Biochemist: The target is a bacterial GAF domain-containing protein: MRDYTDVEMQIAGVLDGEPNRTARLATVACLLSQAFDDFYWTGFYLVDPDKPTELVVGPYQGTLGCLRIPFGRGVCGIAAMDRETQVVEDVHAFPGHIACDAASQSEVVVPVFDEETLIGVLDVDSAQKGSFDQSDADALERIAAMIAI

The starting antibody Fv is: VH: QVQLVQSGGEVKKPGASVKVSCKASGYTSNDFIISWVRQAPGQGLEWMGWIIFVNGNSNYEQKFQGRVTMTTDTSTGTAYMELRSLTSDDTAVYYCARIKFRTIDRHIVNYMDVWGQGTTVTVSS VL: DIQLTQSPDSLAVSLGERATINCKSSQSLRHRNSENSRLAWYQQKPGQPPKLLIYWTSIRASGVPDRFSGSGSGTDFTLTISSLQAEDVAVYYCQQSKSGTYTFGGGTKVDIK

The two are predicted to dock like this:
Amino acid sequence: MRDYTDVEMQIAGVLDGEPNRTARLATVACLLSQAFDDFYWTGFYLVDPDKPTELVVGPYQGTLGCLRIPFGRGVCGIAAMDRETQVVEDVHAFPGHIACDAASQSEVVVPVFDEETLIGVLDVDSAQKGSFDQSDADALERIAAMIAI
Amino acid sequence: QVQLVQSGGEVKKPGASVKVSCKASGYTSNDFIISWVRQAPGQGLEWMGWIIFVNGNSNYEQKFQGRVTMTTDTSTGTAYMELRSLTSDDTAVYYCARIKFRTIDRHIVNYMDVWGQGTTVTVSS
Amino acid sequence: DIQLTQSPDSLAVSLGERATINCKSSQSLRHRNSENSRLAWYQQKPGQPPKLLIYWTSIRASGVPDRFSGSGSGTDFTLTISSLQAEDVAVYYCQQSKSGTYTFGGGTKVDIK
Repeated sequence: MRDYTDVEMQIAGVLDGEPNRTARLATVACLLSQAFDDFYWTGFYLVDPDKPTELVVGPYQGTLGCLRIPFGRGVCGIAAMDRETQVVEDVHAFPGHIACDAASQSEVVVPVFDEETLIGVLDVDSAQKGSFDQSDADALERIAAMIAI
Repeated sequence: QVQLVQSGGEVKKPGASVKVSCKASGYTSNDFIISWVRQAPGQGLEWMGWIIFVNGNSNYEQKFQGRVTMTTDTSTGTAYMELRSLTSDDTAVYYCARIKFRTIDRHIVNYMDVWGQGTTVTVSS
Repeated sequence: DIQLTQSPDSLAVSLGERATINCKSSQSLRHRNSENSRLAWYQQKPGQPPKLLIYWTSIRASGVPDRFSGSGSGTDFTLTISSLQAEDVAVYYCQQSKSGTYTFGGGTKVDIK
């Protein structure tokens, strides 16, 4: 469906030699958002070191989202708690949905690791239901793996 | 001063495989992308694929899907290209090249700025 | 698949004269709203690997003499050597990277007349 070849290559090439984590996060969110018109919201929620069972919004592209998401709540919170990618065809049918953005209809959330440590999640929302499948998840997992390297 | 040094030429029989190495020197990091390009005698340049050195993720040209495997060894700074089920049509010089990226006026552009010396592979019975 | 067609296949140009090489893409290489495209030009001399001359349609790589220039947009691109020198005898290739994959043109051999 979506071809991530170009954006994955751009991310790898642009991040080459950049050690600053905020710059890496911001760049990934920007390039993903620019690559696909139907990425309505693209961004990161990061583990809060002062409250390690909560995610705090990191760099993102799109409309204003939630500032904080507890582990185990919403798609992002479940992805963080379970340390597993979540692919959601309809966010309004998802148990425990948190409506951070009213236009969001479907969502894919990928955990972001530094080696074995969870540092946050990559969250991508579409305004269309059923926008994401396993091929999107696989590509976004490869991209998320570039954050901490 | 980045340099790419490739393994030496090889003579192979049809049906065999070849594995060409490309060692990067002058790099202080493994954050780069290596492209493989071949050139049959008297012919033009043909792109085969690229590999992201740090994580091994790769993309192959459709013609080579199923016959090519690209890998990296981060401990030695070496990229590899293996081409299987060789035929005489695979006789060529095989190049590795670094793909460089730049941001220009908010656009990201790329090009192959450093090339290896080439590895001649001859496939004959 | 994007195909690049170069013309002519070969040309002979007197020393000091202008050489013009064309590259035509089967699809527009326009990137978003930019006037420039992800199109590059390489020079290859016998027995040597290719050498980057031009990228992003018109930007000269480091160390490339001012006599080399690139131009074009969309589907039609040109490499110009304003005053051919003896060391410019080579084969020239255009190359696109629009979708994160690469396609080379068939090459244009430039000789001294």

Where do they meet?

Structural biologist: Mainly along the target's helix from Thr5 to Leu15, with Asp16, Leu31, Arg142 and Ile149 nearby. HC and LC mark the antibody's heavy and light chains, each numbered sequentially; unmarked residues are the target's. All structures and binding effects here are computed, not measured.

Biochemist: What about HC Asp31Asn? That CDR-H1 aspartate lies against Asp16.

Structural biologist: It is expected to help, and this becomes the best design so far. The asparagine still touches Asp16, reaches Ile149 and hydrogen-bonds to Arg24. Removing a negative charge beside another probably relieves repulsion. A salt bridge from LC Arg38 to Asp6 disappears, yet the design improves.

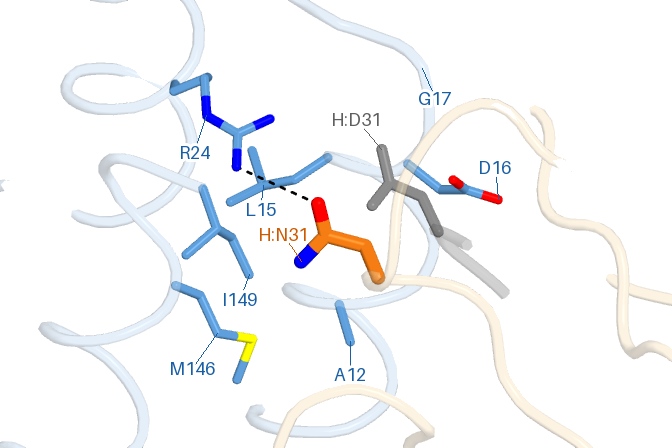
HC Asp31Asn near Asp16, Arg24 and Ile149, with the old side chain gray, the new one orange and target residues blue. Only one of the repeated predictions is pictured each time, with dashes for its possible hydrogen bonds; the text follows the consensus of the predictions, so the two can differ.

Biochemist: In CDR-H2, HC Trp50 touches Thr5 and Met9, HC Asn55 now hydrogen-bonds to Glu8, and HC Asn59 touches Thr5. What do HC Trp50Phe, Asn55Gln and Asn59Tyr do together?

Structural biologist: That variant underperforms in silico and is dropped. The phenylalanine keeps both contacts, and the tyrosine adds a hydrogen bond to Glu8. The glutamine leaves Glu8 for Met146 and Ile149, while HC Asn31 and HC Val54 lose Ile149. That rearrangement may be costly, but no single change can be blamed.

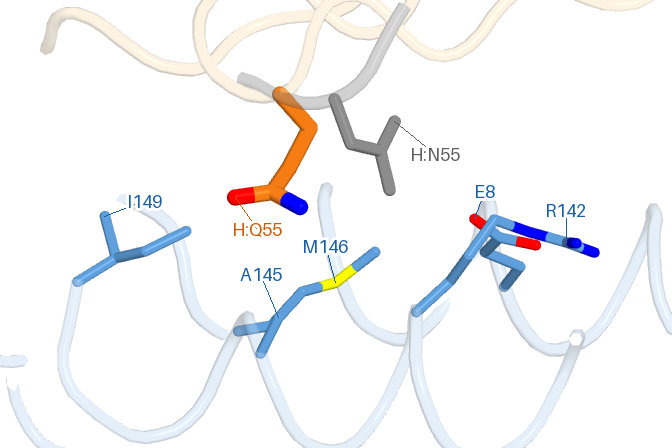
HC Asn55Gln with Glu8, Met146 and Ile149.

Biochemist: What about HC Ile33Ala with LC Gly100Leu and LC Tyr102Leu? The isoleucine covers Met9 and Ala12, the glycine's backbone hydrogen-bonds to Asp6, and the tyrosine meets Met9.

Structural biologist: By the model, it is far less likely to bind, so it is discarded. No reliable arrangement of the complex emerges. Shrinking two side chains around Met9 could weaken the hydrophobic core, though that remains a guess.

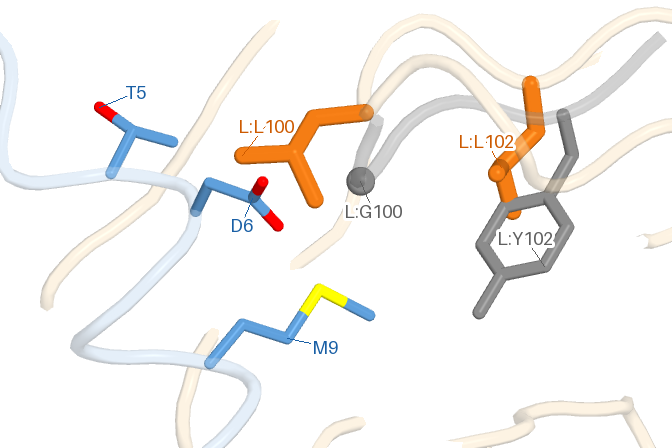
LC Gly100Leu and LC Tyr102Leu with Thr5, Asp6 and Met9.

Biochemist: HC Ile99, in CDR-H3, also rests on Met9. How does HC Ile99Phe fare?

Structural biologist: It is predicted to be harmful, so isoleucine stays. The ring touches Met9 and gains no other partner. The contacts don't explain the loss; perhaps the space suits a smaller, branched side chain.

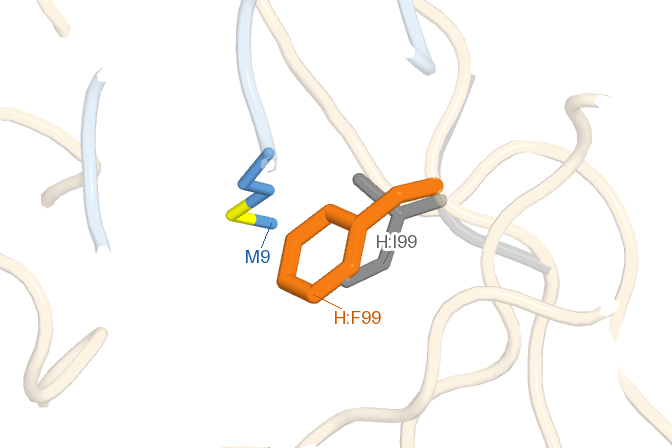
HC Ile99Phe beside Met9.

Biochemist: And HC Asn59Thr with HC Phe101Leu? The asparagine contacts Thr5, and the phenylalanine lies over Met9 and Gly13.

Structural biologist: This is expected to be a much weaker binder and is set aside. The threonine keeps Thr5, while the leucine touches Gln10 and Gly13 but misses Met9. Glycine leaves a flat patch on a helix, which a ring may cover better, although the two changes aren't separated.

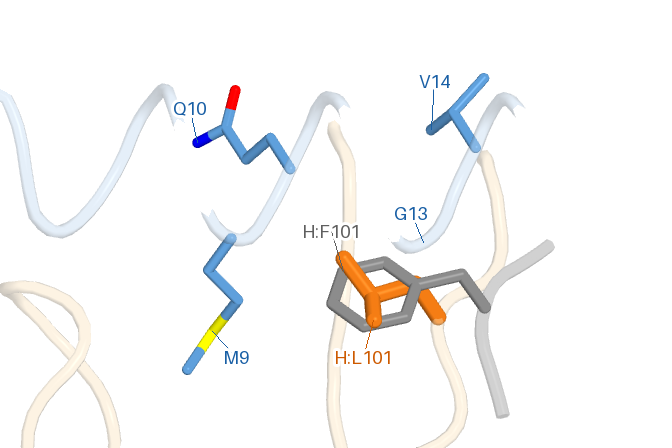
HC Phe101Leu with Met9, Gln10, Gly13 and Val14.

Biochemist: HC Thr103 sits against Val14. What happens with HC Thr103Phe?

Structural biologist: It is expected to hurt badly and isn't kept. The ring still reaches only Val14, and HC Asn31 loses Ile149. The bulk may nudge the antibody out of position, but the contacts hardly account for so large a drop.

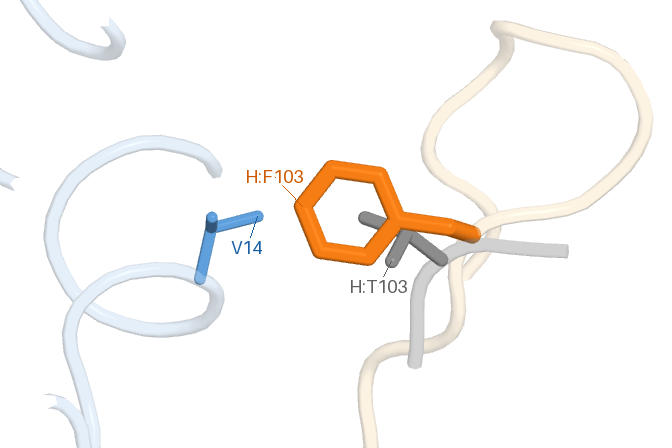
HC Thr103Phe beside Val14.

Biochemist: How about HC Ile108Arg, where the isoleucine nestles against Gln10, Val14 and Leu31?

Structural biologist: It underperforms severely in silico, so isoleucine remains. Arginine keeps those neighbors and even hydrogen-bonds to Gln10. However, Val14 and Leu31 are nonpolar, and shielding a charge from water there probably costs more than the bond repays.

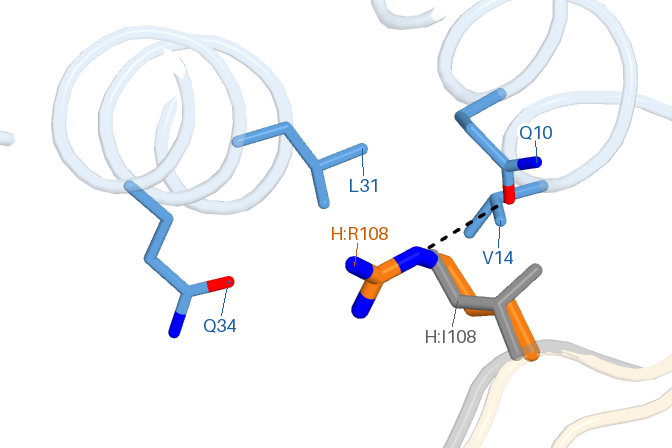
HC Ile108Arg with Gln10, Val14 and Leu31.

Biochemist: Back in CDR-H1, HC Ser29 hydrogen-bonds to Asp16. What does HC Ser29Trp do?

Structural biologist: It is predicted to be harmless, but brings no gain and isn't adopted. Tryptophan finds no lasting contact with the target, suggesting that the serine's bond contributes little.

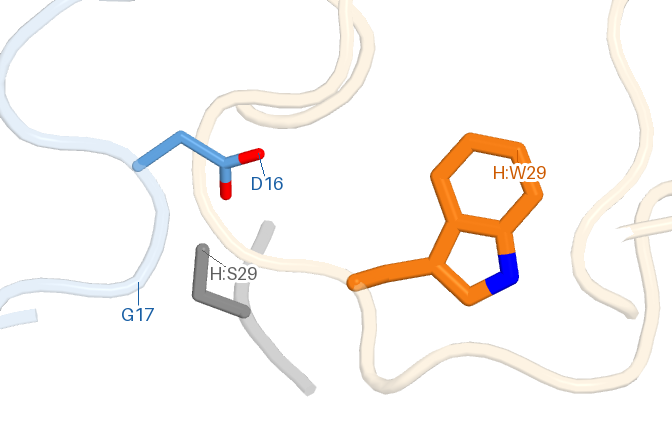
HC Ser29Trp near Asp16 and Gly17.

Biochemist: HC Arg98 only grazes Asp16. What about HC Arg98Lys?

Structural biologist: Predicted binding is about the same, and arginine stays. Lysine forms a salt bridge with Asp16, but HC Ser29 loses its bond there and HC Ile99 loses Met9. The gain and losses may cancel.

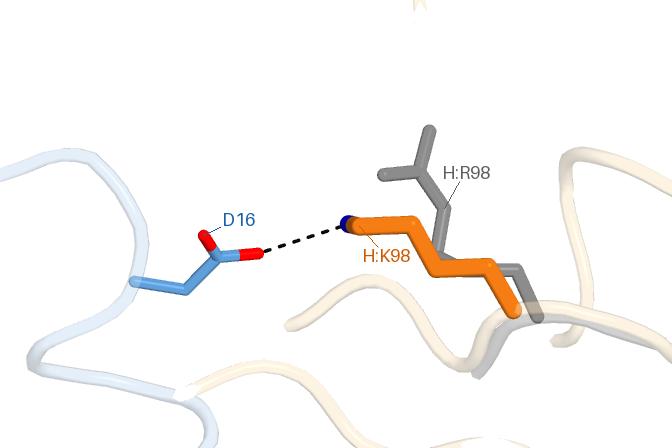
HC Arg98Lys beside Asp16.

Biochemist: What if HC Asn55, which hydrogen-bonds to Glu8, changes alone, as HC Asn55Tyr?

Structural biologist: The variant is less likely to bind, by the model, and is left behind. Tyrosine lies on Met146 and Ile149 and hydrogen-bonds to the Met146 backbone. As with glutamine, this position's Glu8 bond goes, and HC Asn31 and HC Val54 lose Ile149. Longer side chains here seem to displace useful contacts.

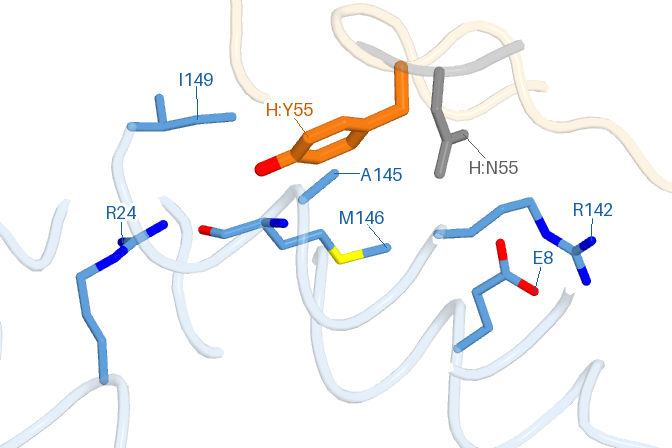
HC Asn55Tyr with Glu8, Met146 and Ile149.

Biochemist: What about HC Asn57Phe with HC Thr103Ile? The asparagine touches and hydrogen-bonds to Glu8, and the threonine meets Val14.

Structural biologist: The pair outperforms the best design so far in silico, and both changes carry forward. The ring trades the hydrogen bond for packing across Thr5, Glu8 and Arg142, whose charged groups sit on nonpolar stems. Isoleucine keeps Val14; it branches like threonine but is more hydrophobic, and may fit where phenylalanine fared poorly. Either change could supply the gain.

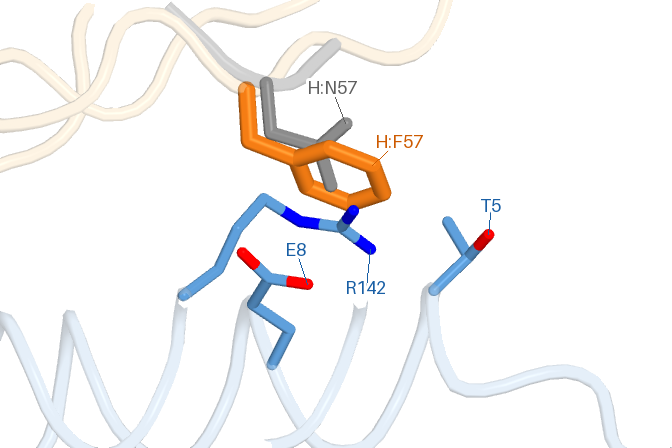
HC Asn57Phe with Thr5, Glu8 and Arg142.

Biochemist: In CDR-L3, LC Gly100 makes that backbone hydrogen bond to Asp6. How does LC Gly100Met compare?

Structural biologist: It is expected to make little difference, so it isn't taken up. Methionine packs against Thr5 and Asp6, possibly offsetting the backbone bond it loses. There appears to be room for a side chain, so leucine here may not have caused the earlier collapse.

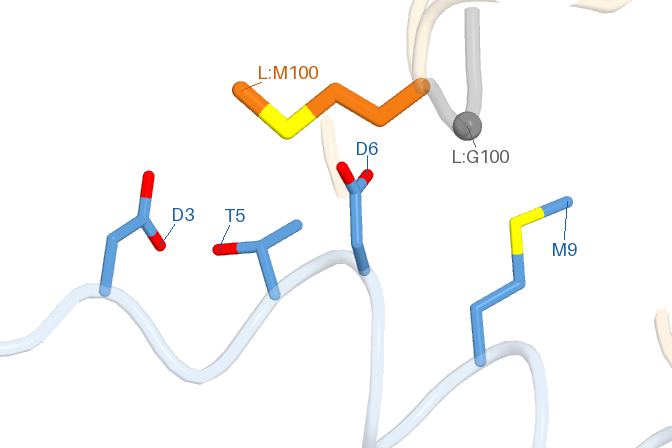
LC Gly100Met with Thr5, Asp6 and Met9.

Biochemist: And HC Ile52Arg with HC Phe57Tyr? The isoleucine contacts Glu8 and Ala12, and the ring spans Thr5, Glu8 and Arg142.

Structural biologist: Together they are predicted to be very harmful, and neither is retained. Arginine touches Ala12 and Met146 without pairing with Glu8, tyrosine loses Thr5, and HC Asn31 loses Ala12, Leu15 and its Arg24 bond. A long, charged side chain on a nonpolar patch is my main suspect, though tyrosine may contribute.

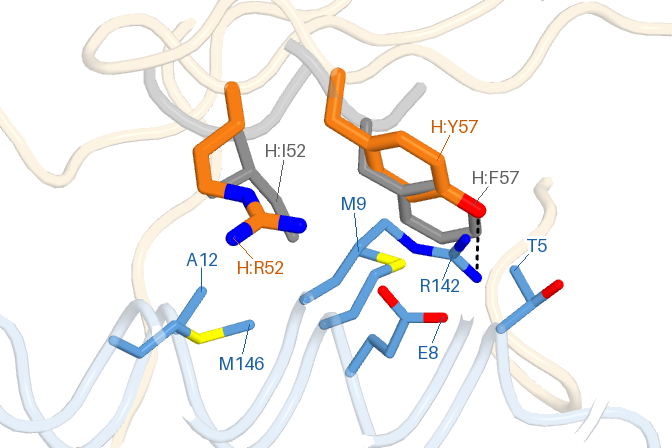
HC Ile52Arg and HC Phe57Tyr with Thr5, Glu8, Ala12, Arg142 and Met146.

Biochemist: What about HC Asn30Lys, LC Lys98Phe and LC Gly100Ser? The asparagine brushes Ile149, the lysine has no stable target contact, and the glycine bonds to Asp6 through its backbone.

Structural biologist: This is expected to be a stronger binder, and all three changes are kept. Serine preserves the backbone bond, adds a side-chain hydrogen bond to Asp6, and packs against Thr5 and Asp6. The other two make no persistent target contact, so serine is the likeliest contributor, though indirect effects remain possible.

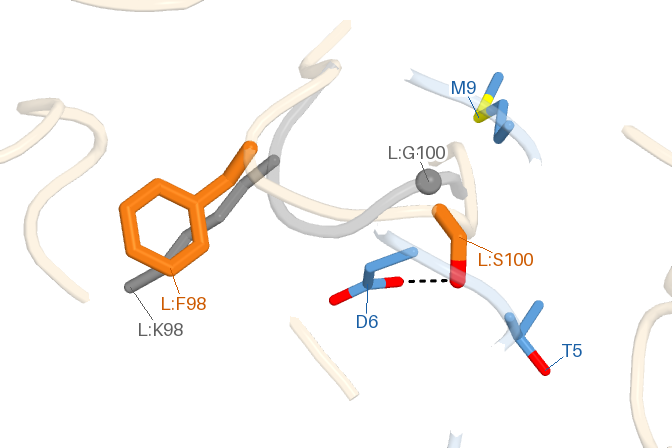
LC Gly100Ser and LC Lys98Phe with Thr5, Asp6 and Met9.

Biochemist: Which design is best overall?

Structural biologist: That one, carrying HC Asn30Lys, Asp31Asn, Asn57Phe and Thr103Ile, plus LC Lys98Phe and Gly100Ser. Its interface is confidently modelled, and it far outperforms the start in silico.

Its sequence is: VH: QVQLVQSGGEVKKPGASVKVSCKASGYTSKNFIISWVRQAPGQGLEWMGWIIFVNGFSNYEQKFQGRVTMTTDTSTGTAYMELRSLTSDDTAVYYCARIKFRIIDRHIVNYMDVWGQGTTVTVSS VL: DIQLTQSPDSLAVSLGERATINCKSSQSLRHRNSENSRLAWYQQKPGQPPKLLIYWTSIRASGVPDRFSGSGSGTDFTLTISSLQAEDVAVYYCQQSFSSTYTFGGGTKVDIK

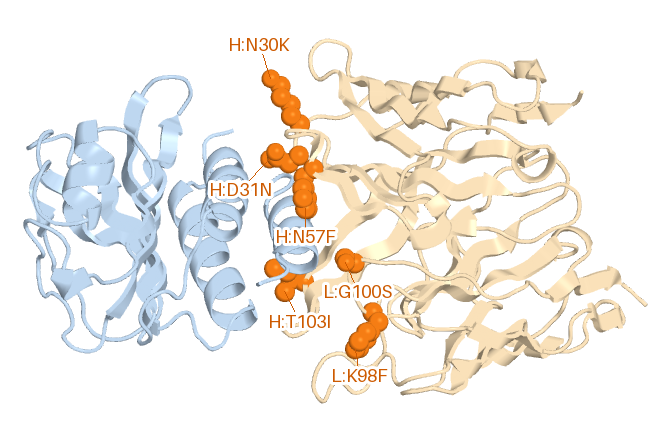
The final complex, with the target pale blue, the antibody pale orange and side chains that differ from the start as orange spheres.

Biochemist: So what does this target want from a binder?

Structural biologist: The predictions favor hydrophobic cover along the helix. HC Ile33, HC Trp50, HC Ile99, HC Phe101 and LC Tyr102 surround Met9, with HC Phe101 also covering Gly13. Branched nonpolar side chains suit HC 52 at Ala12, and HC 103 and 108 at Val14, while phenylalanine at HC 57 spans Thr5, Glu8 and Arg142.

Beside the acidic residues, they favor small, neutral polar groups: asparagine at HC 31 by Asp16, asparagine at HC 55 by Glu8, and serine at LC 100 by Asp6. They argue against a negative charge facing Asp16, arginine on the nonpolar patches, bulky rings at HC 55, 99 or 103, and trimming the side chains around Met9.